# Nanobody substitutions against glycine cleavage system H protein

The target is bacterial glycine cleavage system H protein: MNFPENLRYTKDHEWIRVEGDVAIIGITDFAQHELGDIVYVEVETIGQSLEAGSVFGTVEAVKTVSDLYLPLAGTITELNPNLNNNPELVNSDPYGEGWMVKMKLNNVADVDTLMDAAAYQSLVS

The starting nanobody, numbered sequentially like the target: EVQLVESGGGVVQPGGSLRLSCVASRIISRLKLMAWYRQTPGNQRDWLATIVRNDKTYYADSVKGRFTVSRDNAKNTVYLQMNSLRPEDTALYYCRDLRRKYWGQGTLVTVSS

The two are predicted to dock like this:
């Protein structure tokens, strides 16, 4: 399992990478392994402002469907356009090309409330 | 009220073909993510095939090349075309709406020499 140290993590297996007041969000390598083959990512919340912990979309796999929880409060600005035709990128490159949404954070300092890689590794190990 | 109804099961000789149907009695999910499973006595239900909203399809290795899943949204129906049937395909076949987590009642397929 890969746990990039430049990311923060949630108990619901989302990761977040913060670049200024913009953040990129996806699901962890652990989560994609547990879900199996990803076939669709549904996000109907583009342009919406949501609180931390809100469901912002769903991920559909060949055998199951799971909710996606927003790590921090903010406005969802973009769905990864590559996931419409290549949802398997979530499986093959969960921390890179398999990213799911971009968002503008309400308060960047809230990132400090999330788990670092060591804490998340302990959670899933 | 049953939300999914399978049909088309029956008795067929090895090498034969059957087409199963799964009709949704209500439009609850627009059949966006539908799957077929089968079950033999004393065993868990085995996943066979999934069809997703853009008609892309996925298959278990045991049925790939022999089974084909398809959908007709105008009829609220998902099909499983089963070719080159073998005795080990004998089972109760179920469709499932993966988003709503509904199961049908099942339709029995018997492949018998």
């Amino acid at each position: 399992m890969n746990f990039p140290e430049n990311l923060r993590y949630t108990k619901d297996h989302e990761w977040i990478r913060v670049e200024g007041d913009v953040a990129i969000i996806g699901i962890t390598d652990f989560a994609q392994h547990e879900l199996g083959d990803i076939v669709y990512v549904e996000v109907e919340t583009i342009g919406q402002s949501l609180e931390a912990g809100s469901v912002f979309g769903t991920v559909e796999a060949v055998k199951t469907v799971s909710d996606l929880y927003l790590p921090l409060a903010g406005t969802i600005t973009e769905l990864n356009p590559n996931l419409n035709n290549n949802p398997e990128l979530v499986n093959s490159d969960p921390y890179g090309e398999g990213w799911m949404v971009k968002m503008k954070l309400n308060n960047v300092a809230d990132v400090d409330t999330l788990m670092d890689a060591a804490a998340y590794q302990s959670l899933v190990s | 009220e049953v939300q999914l109804v399978e049909s088309g099961g029956g008795v067929v000789q090895p090498g034969g073909s059957l087409r199963l149907s799964c009709v949704a009695s209500r439009i609850i999910s627009r059949l966006k993510l539908m799957a077929w499973y089968r079950q033999t006595p004393g065993n868990q239900r085995d996943w066979l095939a999934t069809i997703v909203r853009n008609d892309k399809t996925y298959y278990a290795d045991s049925v790939k090349g022999r089974f084909t899943v398809s959908r007709d949204n105008a009829k609220n129906t998902v099909y499983l075309q089963m070719n080159s049937l073998r005795p080990e395909d004998t089972a109760l076949y179920y469709c499932r709406d993966l988003r709503r987590k509904y199961w049908g009642q099942g339709t029995l397929v018997t492949v018998s020499s």

All structures and binding effects here are computational predictions, with no experimental measurements behind them.

## CDR2 and CDR3 at the target's Val62 and Lys63

Problem: Is T50N predicted to harm or help the complex?

Solution: It is very harmful. In the template, the best design so far, Thr50 hydrogen-bonds to the backbone of target Val62. The mutant cannot be placed reliably, suggesting that asparagine, although polar, lacks the right geometry.

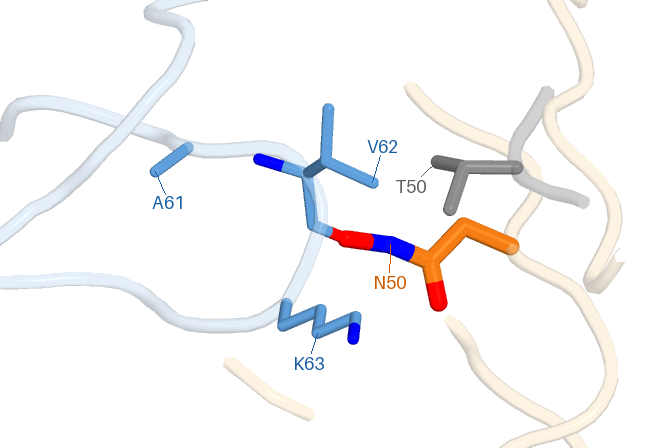
T50N near target Val62, with the old side chain gray, the new one orange and target residues blue. In every panel, a dashed line is a polar contact in that particular model; the discussion ignores those that don't recur across predictions.

Problem: How does predicted affinity change with L31S+K56R+L98G?

Solution: It falls. Binder Leu31 has no steady contact, Lys56 grazes target Glu88, and Leu98 rests against target Lys63. The mutant's pose is uncertain, and no single substitution can be blamed.

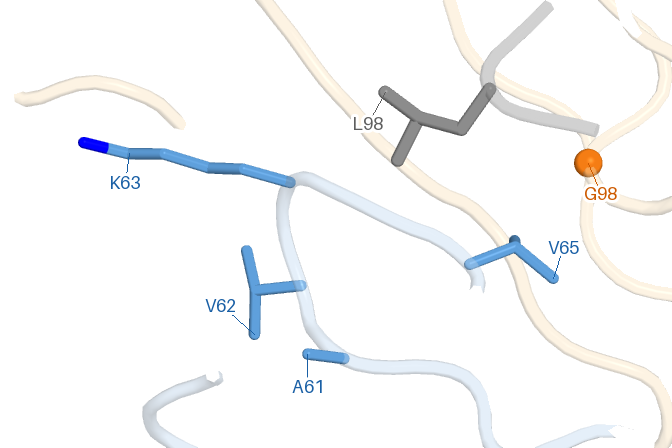
L98G near target Val62, Lys63 and Val65.

Problem: How does L98E alter the modelled interaction?

Solution: It is greatly diminished, leaving no dependable pose. Glutamate might seem a good partner for target Lys63, but replacing leucine's greasy contact with a charge may cost too much in shed water.

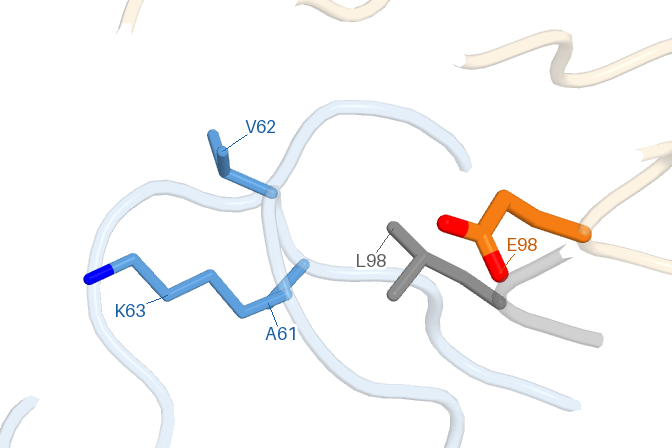
L98E beside target Ala61, Val62 and Lys63.

Problem: Is R53K+L98G+R99K favourable for predicted binding?

Solution: It is unfavourable. Both template arginines form salt bridges with target Glu42 and Glu60. Lysines keep the charge with different reach, but the unresolved pose and the accompanying Leu98 change obscure the cause.

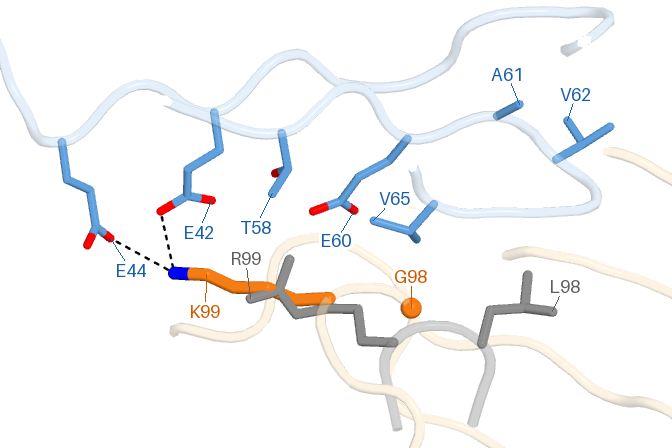
R99K+L98G near target Glu42, Glu60 and Val65.

## CDR1 and CDR2 along the target's strands

Problem: Should L33P harm or help the modelled complex?

Solution: It is harmful. Binder Leu33 lies against target Glu60, whereas the mutant finds no clear placement. Proline may reach too little of that surface or distort the backbone.

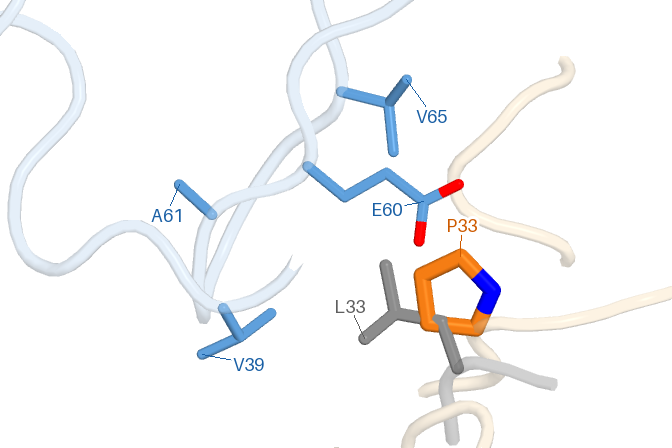
L33P near target Glu60 and Val65.

Problem: What happens to predicted affinity with K32Y+T50L+Y58L?

Solution: It falls sharply, and the pose becomes unreliable. Binder Lys32 only brushes target Glu42, while Tyr58 covers target Val39 and Val62. Leucine cannot supply Thr50's side-chain hydrogen bond, a plausible but unisolated cause.

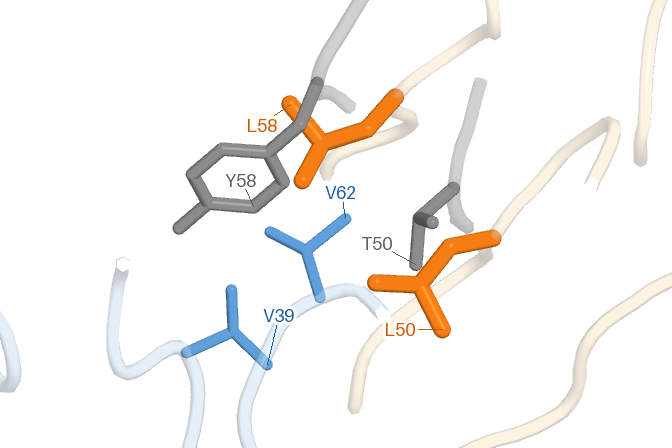
Y58L+T50L beside target Val39 and Val62.

Problem: What does L33W+T50Y+V52D do to the computed interaction?

Solution: It is greatly diminished, with no trustworthy pose. Large rings may crowd target Glu60 and Val62, and aspartate brings charge where binder Val52 meets the hydrophobic target Val39. Any of these could contribute.

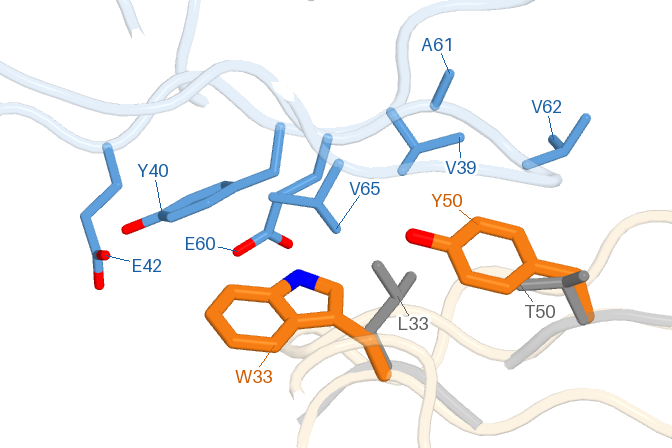
L33W+T50Y laid onto the template's pose, near target Glu60 and Val62.

Problem: Is L33G expected to be favourable for binding?

Solution: It is unfavourable. Glycine removes the side chain that leans on target Glu60, and the placement becomes doubtful. Together with L33P, this suggests leucine's shape matters.

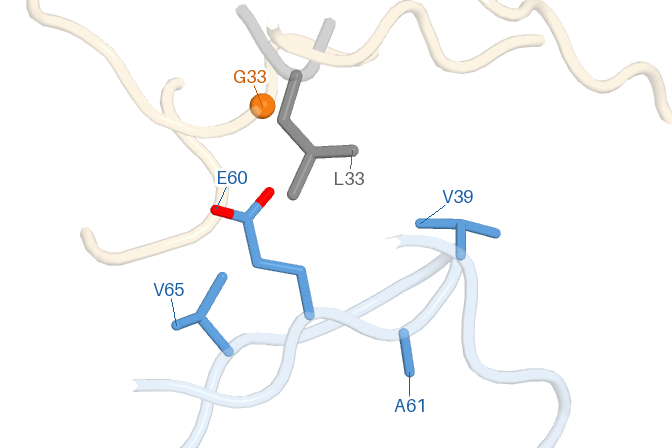
L33G near target Glu60 and Val65.

Problem: Is R53K+K56R harmful or helpful in the prediction?

Solution: It is harmful. Binder Arg53 lies on target Tyr40 and pairs with Glu42 and Glu60, while binder Lys56 is peripheral. Both charges survive, and without a reliable pose the loss remains unexplained.

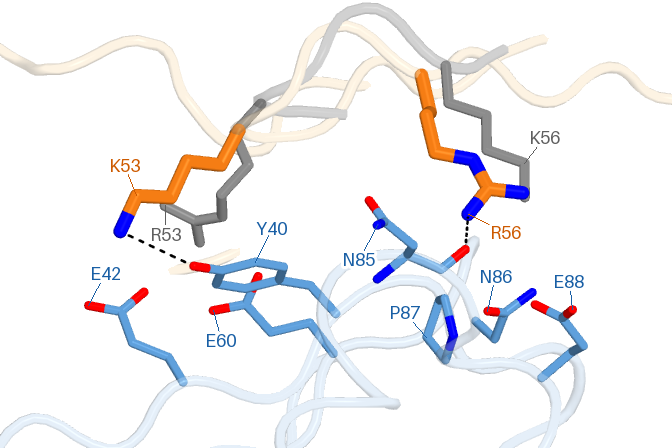
R53K+K56R near target Tyr40, Glu42, Glu60 and Glu88.

Problem: How does predicted affinity respond to L31S+V52P+R53K?

Solution: It rises, and this mutant becomes the template. Ser31, like leucine, makes no lasting contact, and Pro52 keeps valine's contact with target Val39. Lys53 lies against target Tyr40 and Glu42, with salt bridges to Glu42 and Glu44 instead of Glu42 and Glu60.

Binder Asn54 now touches target Tyr40, and binder Arg99 leaves target Glu42 and Glu60 to rest on Val65 and pair with Asp67. Proline may shape CDR2 for this arrangement, though its effect is not isolated.

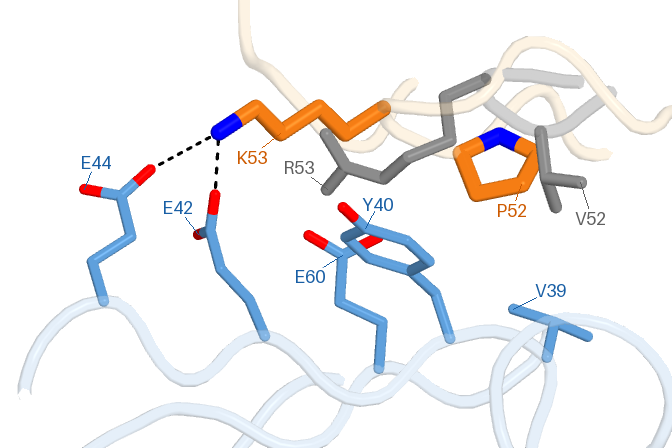
R53K+V52P beside target Val39, Tyr40, Glu42 and Glu44.

Problem: How does P52E alter the predicted interaction?

Solution: It is greatly diminished, and no convincing pose remains. Proline's contact with target Val39 is nonpolar. As with the earlier aspartate, a charge probably suits this spot poorly.

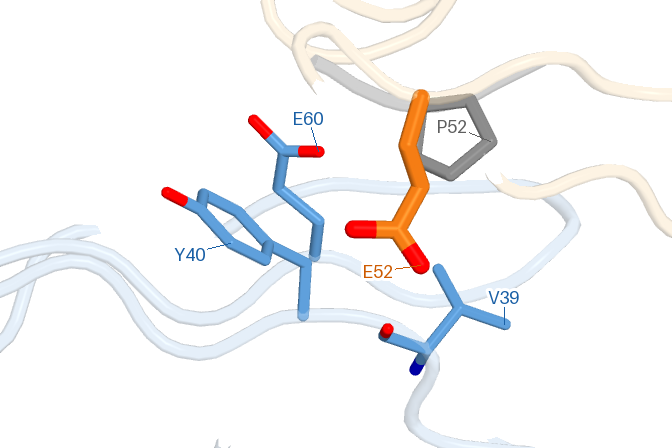
P52E laid onto the template's pose, near target Val39 and Tyr40.

## CDR3 and neighbouring contacts

Problem: Is K56R+L98G favourable for modelled binding?

Solution: It is favourable, and both substitutions join the template. Where binder Lys56 skimmed target Asn85, Arg56 hydrogen-bonds to the backbone of Asn84. Gly98 trades leucine's contact with target Lys63 for hydrogen bonds from its own backbone to target Thr64 and the Val65 backbone. Losing the side chain may let the chains approach more closely.

This pair fared worse alongside L31S in the starting design, so its value appears to depend on V52P, R53K or both.

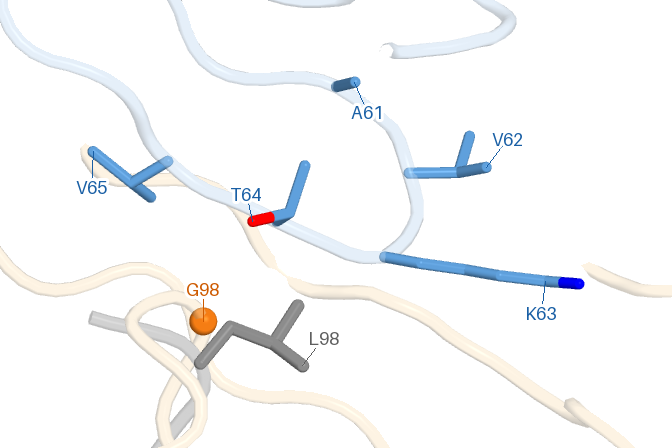
L98G beside target Lys63, Thr64 and Val65.

Problem: Is L33I+G98D predicted to harm or help?

Solution: It is very harmful, leaving the pose unsettled. Isoleucine changes the branching where binder Leu33 meets target Glu60 and Val65. Aspartate adds bulk and charge at Gly98's backbone contacts. Either could be responsible.

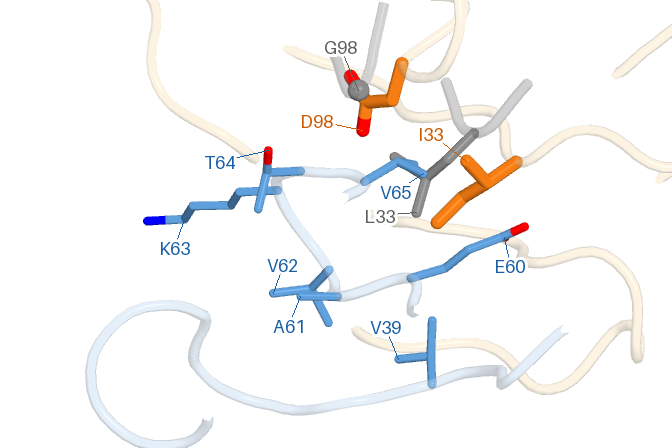
L33I+G98D near target Glu60, Thr64 and Val65.

## The target's Val39 patch and the binder's CDR1

Problem: How does computed affinity change with P52A+K53W+Y58N?

Solution: It falls steeply, with no credible placement. Binder Pro52 and Tyr58 both touch target Val39, and their replacements offer less nonpolar surface. Tryptophan also forfeits Lys53's salt bridge to target Glu42. These effects cannot be separated.

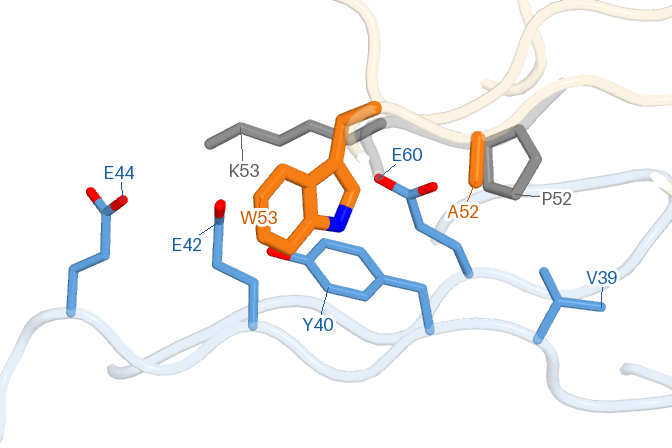
K53W+P52A laid onto the template's pose, near target Val39, Tyr40 and Glu42.

Problem: What does Y58V do to the predicted interaction?

Solution: It is enhanced, and Val58 enters the template. Like tyrosine, valine contacts target Val39. A compact hydrophobic group evidently suffices, although the unchanged contact does not explain the gain.

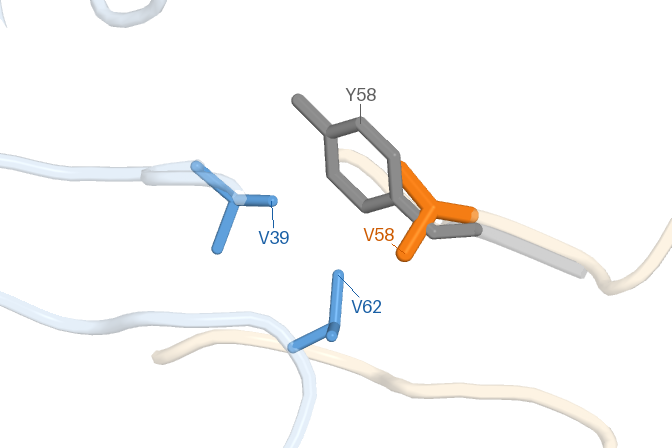
Y58V beside target Val39 and Val62.

Problem: Is M34R favourable for predicted binding?

Solution: It is favourable and is kept. Neither methionine nor arginine makes steady contact with the target, so the contacts leave this gain unexplained.

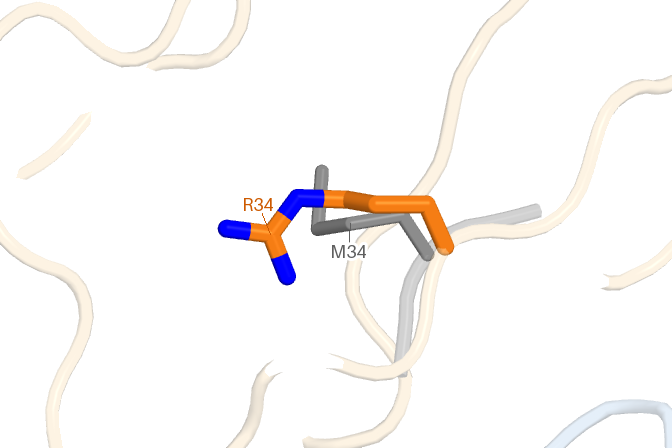
M34R, with no target residue close enough to be drawn.

## The whole interface

The best design carries L31S+M34R+V52P+R53K+K56R+Y58V+L98G. It has a confidently modelled interface and is predicted to bind far better than the start.

Its sequence is: EVQLVESGGGVVQPGGSLRLSCVASRIISRSKLRAWYRQTPGNQRDWLATIPKNDRTVYADSVKGRFTVSRDNAKNTVYLQMNSLRPEDTALYYCRDGRRKYWGQGTLVTVSS

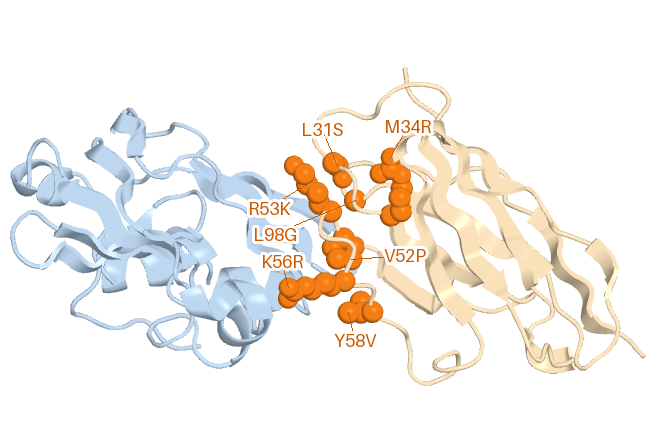
The final complex, with the target pale blue, the binder pale orange and side chains that differ from the start as orange spheres.

The predictions favour nonpolar cover for target Val39, from binder Pro52 and Val58, and for target Glu60 and Val65, from binder Leu33. Binder Thr50 hydrogen-bonds to the target's Val62 backbone, with the untested framework residues Trp47 against Val62 and Lys63, and Tyr37 against Lys63.

They also favour positive side chains facing the target's acids: binder Lys53 at Glu42 and Arg99 at Asp67. Binder Arg56 hydrogen-bonds to target Asn84 and Asn85, and Gly98 brings its backbone to target Thr64 and Val65. Lys53, Arg56 and Gly98 appear in improved designs only alongside Pro52, so they are best carried over together.

The predictions argue against acidic residues at binder positions 52 and 98, and against replacing Leu33 or Thr50, although several of those substitutions were tested only in combination.